User: How does a nanobody grip a site where greasy side chains lie among acidic ones, when burying the first pays and burying the second unpaired costs? The target is shikimate kinase from Paenibacillus oryzisoli.

Target: MNIVLIGMSGAGKSTLGVLLAKALGMDFVDTDIVIQKREGKLLQEIIDHDGIERFLAIEESTVSELQLKDCVISTGGSVIYSDKAMNILQQHGQIIYLHVPYEEIQRRLINVTTRGIVIKKGNTLKDVYEERVPLYTKFSDITIDCSNKDIEQCISEMIKKVQGRH

Starting nanobody: QVQLQESGGGLVQAGGSLRLSCAASGRSVRFLKLGWYRQAPGKERELVATIFFSGITNYADSVRGRFTIARDNAKNTVYLQMNSLNPEDTAVYYCNAEDINILLFTGIDYWGQGTQVTVSS

Modelled complex:
């Protein structure tokens, strides 16, 4: 069975995902990297040149065509917009929502974008966060909040909850 | 580039109903955040209702239970059904679409020209 990480950009899906895979002796896959390899383009290039509709279709097809077993899968923040992709991920694994409070997501993403890109218009990040939380909650089997824990505590909690659900 | 055209405004008696329409062109409404805003004379523009492309809706407290936002992807149109209207609902109603970059969390707003709704007592 796979372990699938969902959550906002900045939640730590790839970082915690790699460490979780190492702790459990599992493989690790980042679906954003799979998309980029499949398309020969960076994610931003896909959105800039082909648009969000095309990007979401590519994400859906890429995730739906994964054939992975005993793998920790880190997903993009937008994967929850596809019922098809999420149903396939749920069928073959447990879904962990890495919940991080909005203010912490904002802080993490501002630090990254300020050094490379500084663009804010109204409350767009907050609006997306508030729209996605119900979706992440809907699809998740397990919710973990690591905002007040170190990495080792987070990994230990994830392992306990995944194994305790059997 | 998104263009928005509102229709369906007019004069209605208190307790009545109206349905506003907003036809979009240039982009599918399926992948936009859509909303209705209103501005009464001498007041700032305020949010009335929004619908995300996931279908999740939000309403201002003053209209919750009376107004319904809905999207028709086939007609590329968003609607505002307004029931139980009262004089305080009198305003110019504006359609809004936000084209959101889901990686950078930035957005570009597009606005219609507005449609007048007048509720007489």
């Amino acid at each position: 069975m796979n372990i699938v990480l969902i959550g906002m950009s900045g939640a730590g899906k790839s970082t915690l995902g790699v460490l979780l895979a190492k702790a459990l002796g599992m493989d690790f896959v980042d679906t954003d990297i799979v998309i980029q390899k499949r398309e020969g383009k960076l994610l931003q290039e896909i959105i800039d040149h082909d648009g969000i509709e095309r990007f979401l279709a590519i994400e859906e097809s890429t995730v739906s065509e994964l054939q992975l077993k005993d793998c920790v899968i880190s997903t993009g923040g937008s994967v929850i917009y596809s019922d098809k992709a999420m149903n396939i991920l749920q069928q073959h694994g447990q879904i962990i929502y890495l919940h991080v409070p909005y203010e912490e997501i904002q802080r993490r993403l501002i630090n990254v974008t300020t050094r490379g890109i500084v663009i804010k218009k109204g409350n767009t990040l907050k609006d997306v966060y508030e729209e996605r939380v119900p979706l992440y909650t809907k699809f998740s089997d397990i919710t973990i909040d690591c905002s007040n824990k170190d990495i080792e505590q987070c990994i230990s909690e994830m392992i306990k909850k995944v194994q305790g659900r059997h | 580039q998104v263009q928005l055209q509102e229709s369906g405004g007019g004069l209605v008696q208190a307790g009545g109903s109206l349905r506003l329409s907003c036809a979009a062109s240039g982009r599918s409404v399926r992948f936009l955040k859509l909303g209705w805003y209103r501005q009464a004379p001498g007041k700032e523009r305020e949010l009335v209702a929004t619908i995300f492309f996931s279908g999740i809706t939000n309403y201002a407290d003053s209209v919750r239970g009376r107004f319904t936002i809905a999207r028709d992807n086939a007609k590329n149109t968003v609607y505002l059904q307004m029931n139980s209207l009262n004089p305080e609902d009198t305003a110019v109603y504006y359609c809004n679409a936000e084209d959101i970059n889901i990686l950078l969390f930035t957005g570009i707003d597009y606005w219609g020209q507005g449609t007048q709704v007048t509720v007489s007592s």

Advisor: It has to cover nonpolar surface while leaving carboxylates a partner or access to water. All structures and binding outcomes here are computed predictions, not measurements. Numbering is sequential along each chain, not an antibody scheme. Substitutions are always in the binder.

User: What about proline in place of Arg27, which grazes target Ile52, with valine in place of Ile56, which rests on target Glu131, Pro134 and Leu135?

Advisor: Predicted binding is much weaker than at the start, with no reliable pose. Proline may distort CDR1 and valine may fall short, but their effects cannot be separated.

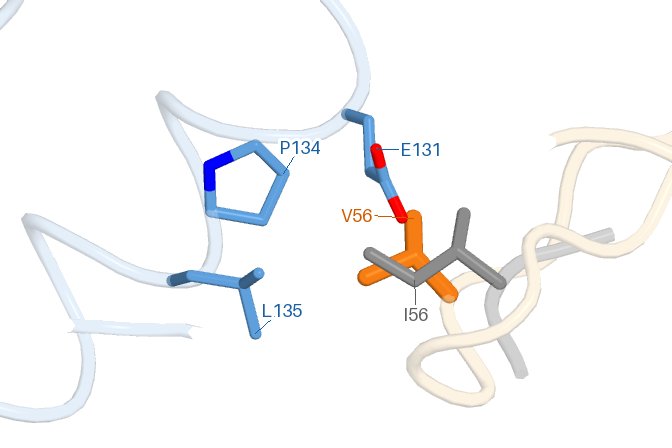
Valine in place of Ile56 near target Glu131, Pro134 and Leu135, with the old side chain gray, the new orange and the target blue. In every panel, a dashed line is a polar contact in that particular model; the text goes by what most predictions agree on, which may be fewer bonds.

User: And isoleucine in place of Ser54, which touches target Tyr81 and hydrogen-bonds to Glu131?

Advisor: Predicted affinity falls, and the binder's placement is uncertain. Isoleucine probably crowds the spot while offering the carboxylate no hydroxyl.

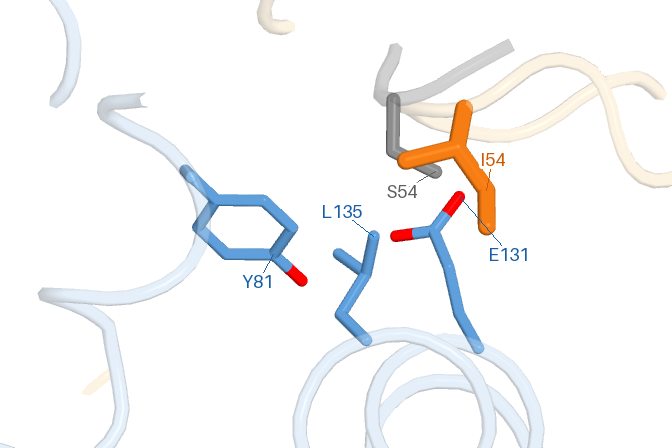
Isoleucine in place of Ser54, beside target Tyr81, Glu131 and Leu135.

User: Lys33 forms a salt bridge with target Asp127, and Asn101 skims target Gln44, Ile47 and Asp48. What about alanine in place of Lys33 and aspartate in place of Asn101?

Advisor: The pair is expected to reduce affinity sharply, and no dependable complex emerges. Removing a positive charge and adding a negative one near target aspartates could both hurt.

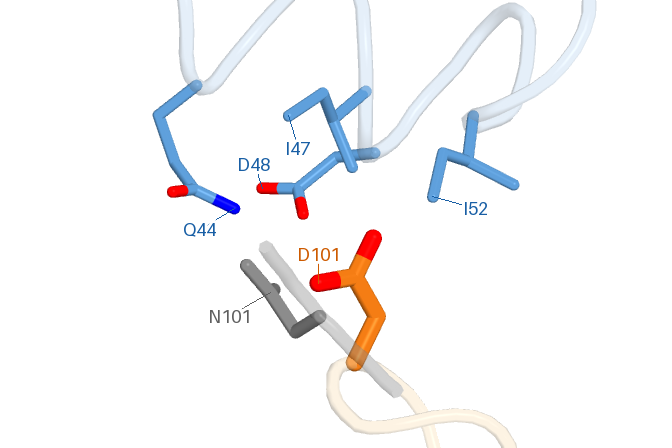
Aspartate in place of Asn101, overlaid on the earlier pose near target Gln44, Ile47 and Asp48.

User: What about aspartate in place of Gly107, which only brushes target Thr124?

Advisor: The modelled interaction gets much weaker, without a trustworthy pose. CDR3 may need glycine's flexibility, or the added acid may suit this surface poorly.

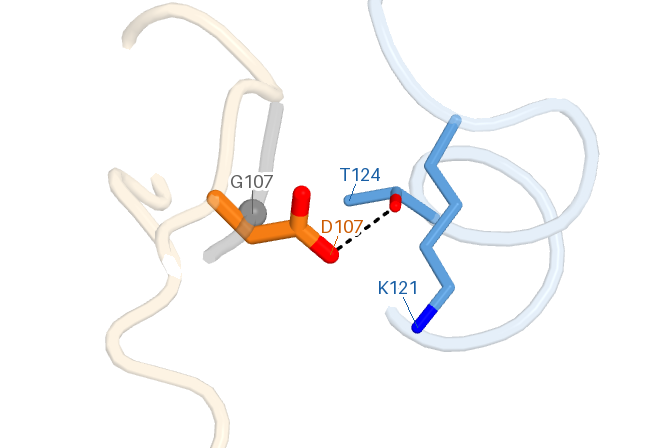
Aspartate in place of Gly107, near target Lys121 and Thr124.

User: Next is proline in place of Lys33, target Asp127's partner, with methionine in place of Phe53, which lies against target Ile52 and Tyr81.

Advisor: Predicted affinity falls steeply, and the pose is unresolved. A salt bridge and an aromatic ring go together, so either could be responsible.

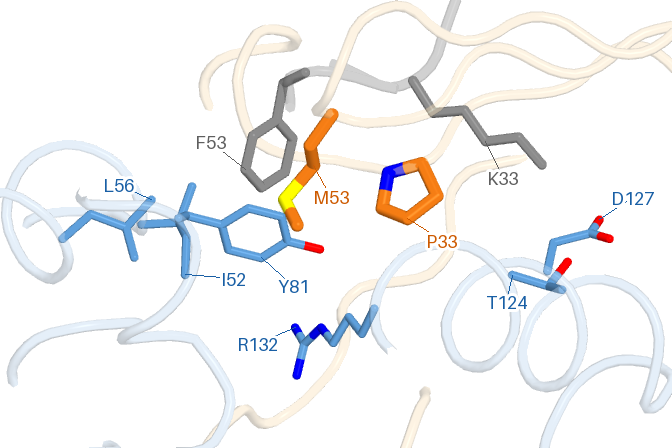
Proline in place of Lys33 and methionine in place of Phe53, with target Ile52, Tyr81 and Asp127.

User: How does isoleucine do in place of Leu103, which contacts target Leu43, Gln44 and Ile47?

Advisor: Predicted binding is weaker, so the start remains the best design so far. Ile103 keeps Ile47 and gains target Phe55 but loses Leu43 and Gln44, while binder Phe52 leaves target Val128. The different branching seems to shift the packing.

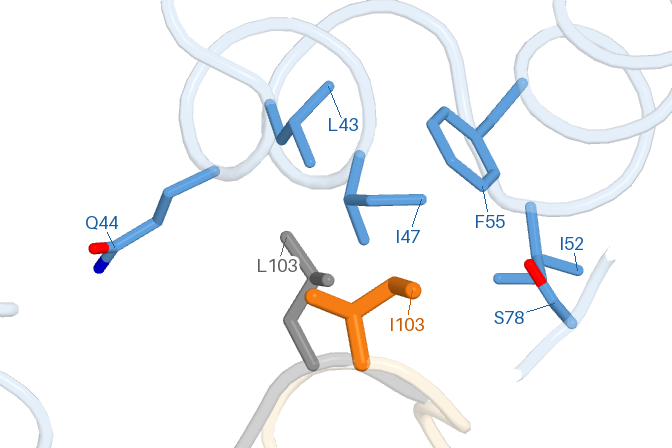
Isoleucine in place of Leu103, among target Leu43, Gln44, Ile47 and Phe55.

User: Glu98 hydrogen-bonds to target Thr124 and sits near Asp127's like charge; Ile102 nestles against target Ile47, Ile52 and Phe55. What about histidine in place of Glu98 and tryptophan in place of Ile102?

Advisor: The modelled interaction gets far weaker, with no credible pose. Tryptophan may be too bulky, though histidine could contribute too.

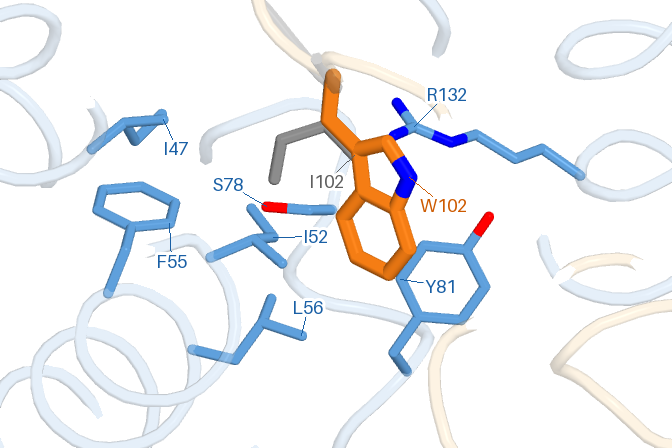
Tryptophan in place of Ile102, near target Ile47, Ile52 and Phe55.

User: Suppose isoleucine in place of Leu103 comes with arginine in place of Leu104, which touches target Gln44 and Ile117?

Advisor: Predicted affinity rises, and both carry forward in the best design so far. Arg104 forms a salt bridge with target Asp48, and Ile103 reaches target Leu43, Gln44, Ile47 and Phe55. Since Ile103 alone fares worse, arginine appears to make the difference, perhaps by anchoring the loop.

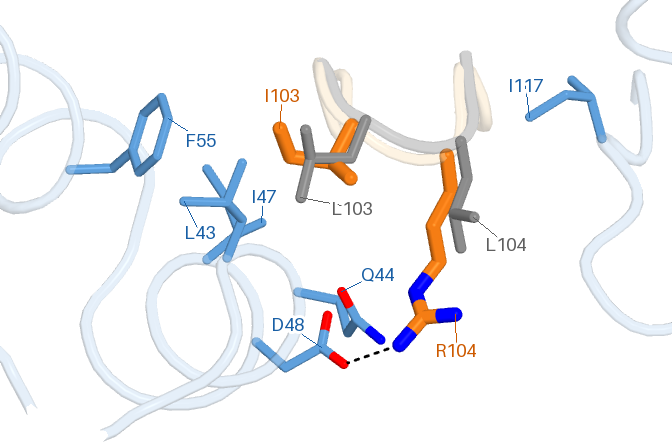
Isoleucine in place of Leu103 and arginine in place of Leu104, with target Gln44, Ile47, Asp48 and Phe55.

User: From there, what about leucine in place of Phe52, whose ring lies along target Asp127, Val128 and Glu131?

Advisor: This is expected to reduce affinity greatly, and the pose becomes unreliable. Leucine probably cannot reproduce the ring's flat fit against the helix.

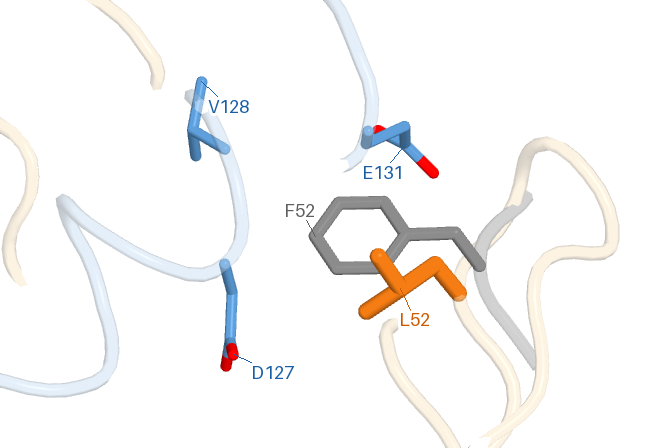
Leucine in place of Phe52, by target Asp127, Val128 and Glu131.

User: And tyrosine in place of Phe52, against the same residues?

Advisor: Predicted binding is far weaker. Tyr52 keeps Asp127 and Glu131 but loses Val128, while binder Phe53 gains target Leu56. The hydroxyl may be hard to accommodate, though these modest shifts hardly explain so large a drop.

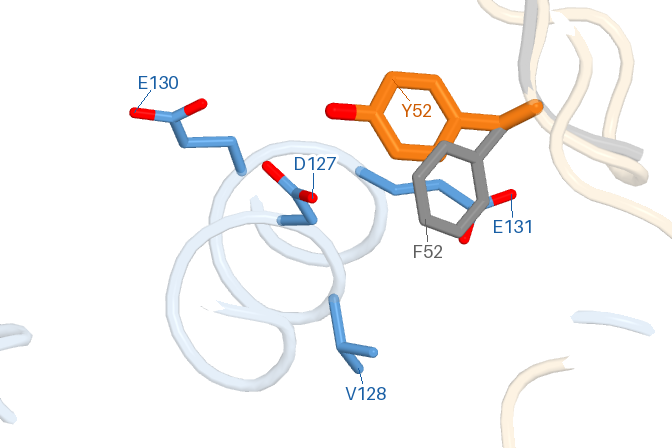
Tyrosine in place of Phe52, by target Asp127, Val128 and Glu131.

User: What about isoleucine in place of Val29, which has no stable contact, with arginine in place of Glu98, the acid near target Thr124 and Asp127?

Advisor: The modelled interaction gets stronger, and both join the best design so far. Arg98 forms a salt bridge with Asp127, though binder Phe52 loses touch with that residue; Ile29 stays off the target. Turning repulsion into attraction is the likely reason, but neither substitution is tested alone.

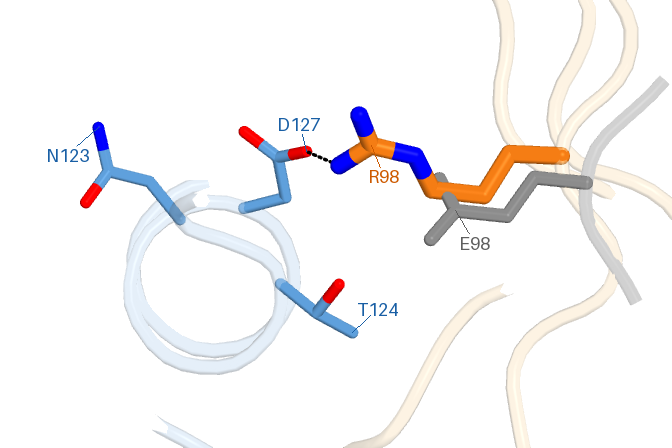
Arginine in place of Glu98, near target Thr124 and Asp127.

User: Now consider valine in place of Ile56, on target Glu131, Pro134 and Leu135, with glycine in place of Arg98, paired with Asp127.

Advisor: Predicted affinity falls a long way. Val56 retains only Glu131 and Gly98 makes no lasting contact. Binder Ser54 gains contacts with Glu131, apparently too little to offset the lost packing and salt bridge.

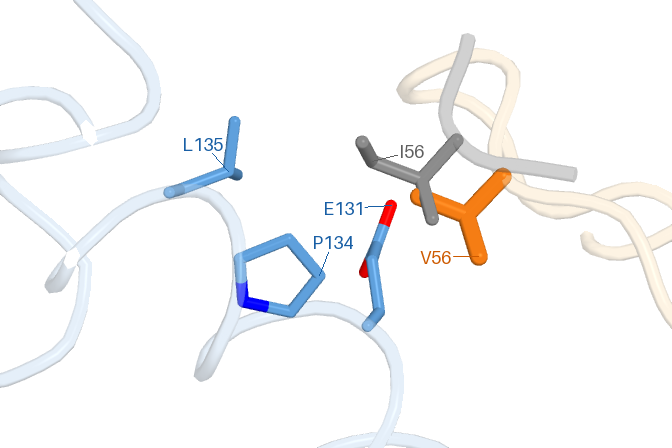
Valine in place of Ile56, facing target Glu131, Pro134 and Leu135.

User: Ile102 covers target Ile47, Ile52, Phe55 and Leu56; Ile103 covers target Leu43, Gln44, Ile47 and Phe55. What about leucine in place of Ile102 and valine in place of Ile103?

Advisor: Predicted binding is much weaker. Leu102 holds only Ile52, Val103 only Ile47, and binder Phe53 and Ile56 each lose a contact, despite small gains elsewhere. This patch seems to need shape and reach as well as greasiness.

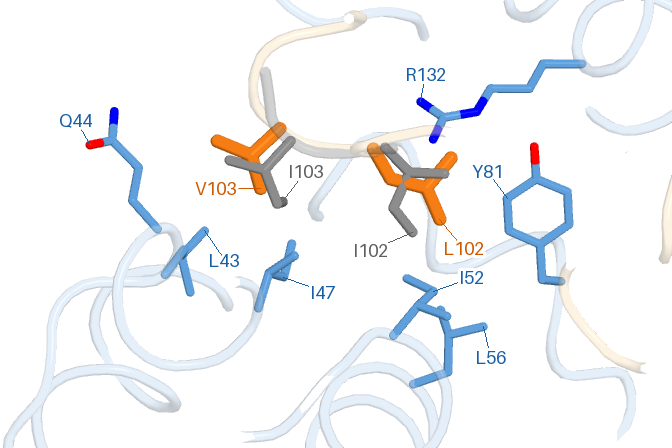
Leucine in place of Ile102 and valine in place of Ile103, among target Leu43, Ile47 and Ile52.

User: And asparagine in place of Lys33, which pairs with target Asp127, plus leucine in place of Gly107, at the edge of target Thr124?

Advisor: Together they are expected to reduce affinity substantially. Leu107 leans on Thr124, but Asn33 has no steady partner and binder Phe105 loses target Met8. The missing salt bridge and a disturbed CDR3 may outweigh new contacts from binder Phe52 and Ser54.

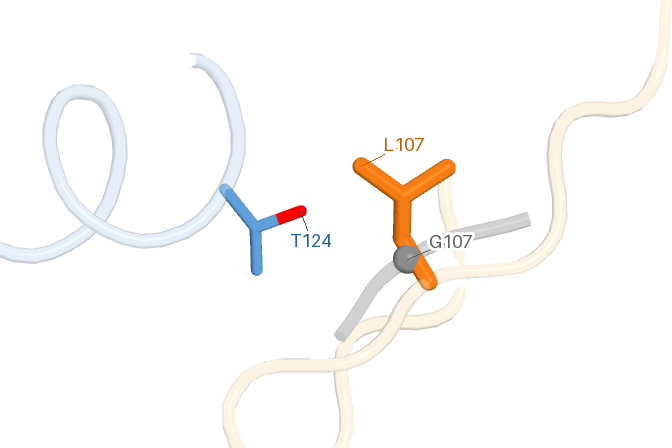
Leucine in place of Gly107, beside target Thr124.

User: What about arginine in place of Lys33, facing that same Asp127?

Advisor: This is expected to enhance affinity, and it becomes the best design so far. The salt bridge persists and binder Phe52 regains Asp127. The broader guanidinium group may meet the carboxylate at a better angle.

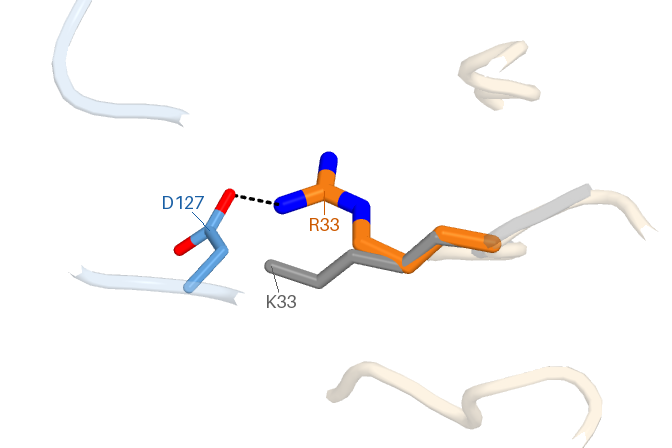
Arginine in place of Lys33, with target Asp127.

User: How about valine in place of both Phe52, on target Asp127 and Glu131, and Ile56, on target Glu131, Pro134 and Leu135?

Advisor: The modelled interaction gets much weaker, and no convincing pose remains. Shrinking both plausibly leaves that helix poorly covered.

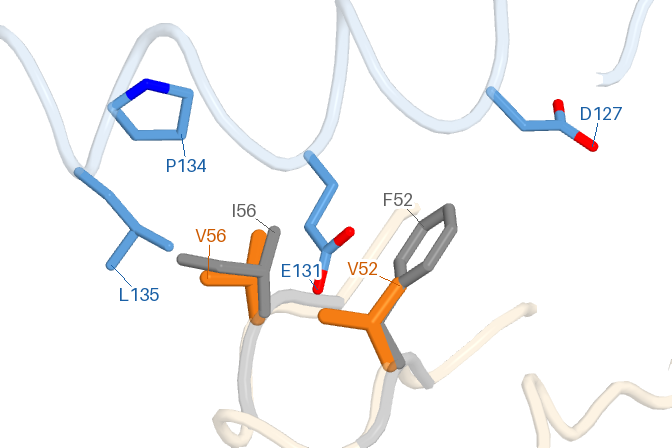
Valines in place of Phe52 and Ile56, overlaid on the earlier pose near target Asp127, Glu131, Pro134 and Leu135.

User: And glutamine in place of Phe52, with threonine in place of Arg98, which bonds to target Thr124 and Asp127?

Advisor: Predicted affinity falls sharply. Gln52 touches Glu131 and hydrogen-bonds to Asp127's backbone, but Thr98 has no stable contact. Binder Ile56 loses target Pro134, and Ile102 loses target Leu56. One new hydrogen bond seems poor payment for a ring and a salt bridge.

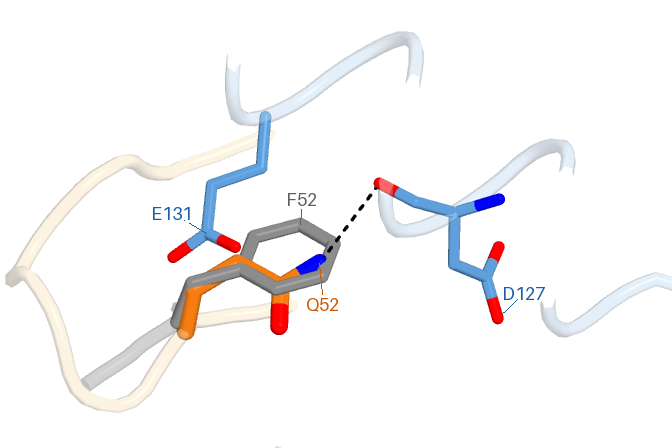
Glutamine in place of Phe52, by target Asp127 and Glu131.

User: What about leucine in place of both Phe52, on target Asp127 and Glu131, and Phe105, which sits among target Met8, Ser9, Leu109, Leu125 and Val128?

Advisor: Predicted binding is far weaker, with no settled pose. Leu52 alone already does comparable harm, so the smaller side chain at 105 cannot be judged separately.

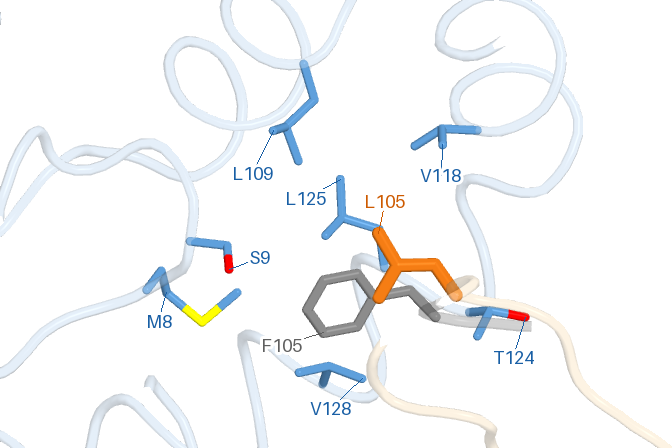
Leucine in place of Phe105, among target Met8, Ser9, Leu109, Leu125 and Val128.

User: Which design is best overall?

Advisor: The one carrying Ile29, Arg33, Arg98, Ile103 and Arg104. Its predicted binding is far stronger than the start's, and its interface is modelled with confidence.

Final nanobody: QVQLQESGGGLVQAGGSLRLSCAASGRSIRFLRLGWYRQAPGKERELVATIFFSGITNYADSVRGRFTIARDNAKNTVYLQMNSLNPEDTAVYYCNARDINIIRFTGIDYWGQGTQVTVSS

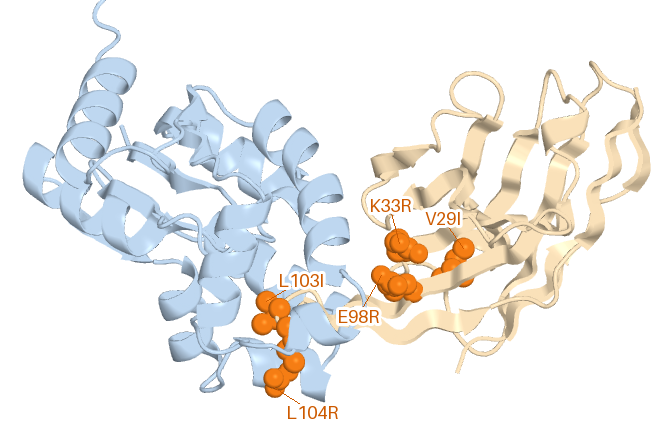
The final complex, with the target pale blue, the binder pale orange and side chains differing from the start as orange spheres.

User: So what does this target want?

Advisor: The predictions favor positive charges facing its acids: binder Arg33 and Arg98 at target Asp127, and Arg104 at target Asp48. The unchanged Arg30 also pairs with target Glu53.

Between these, they favor closely fitted nonpolar side chains: binder Ile102 and Ile103 around target Ile47 and Phe55, Ile56 on Pro134 and Leu135, and Phe52 along Asp127 and Glu131. Binder Phe31 and Phe53 cover target Ile52 and Leu56, and Phe105 sits by Met8 and Leu125, though none is tested alone. Binder position 54 suits a small hydrogen-bond donor for target Glu131.

They disfavor replacing binder Phe52, even with tyrosine, and designs that shorten the nonpolar side chains, remove the positive charges, add acids to CDR3 or give up Gly107.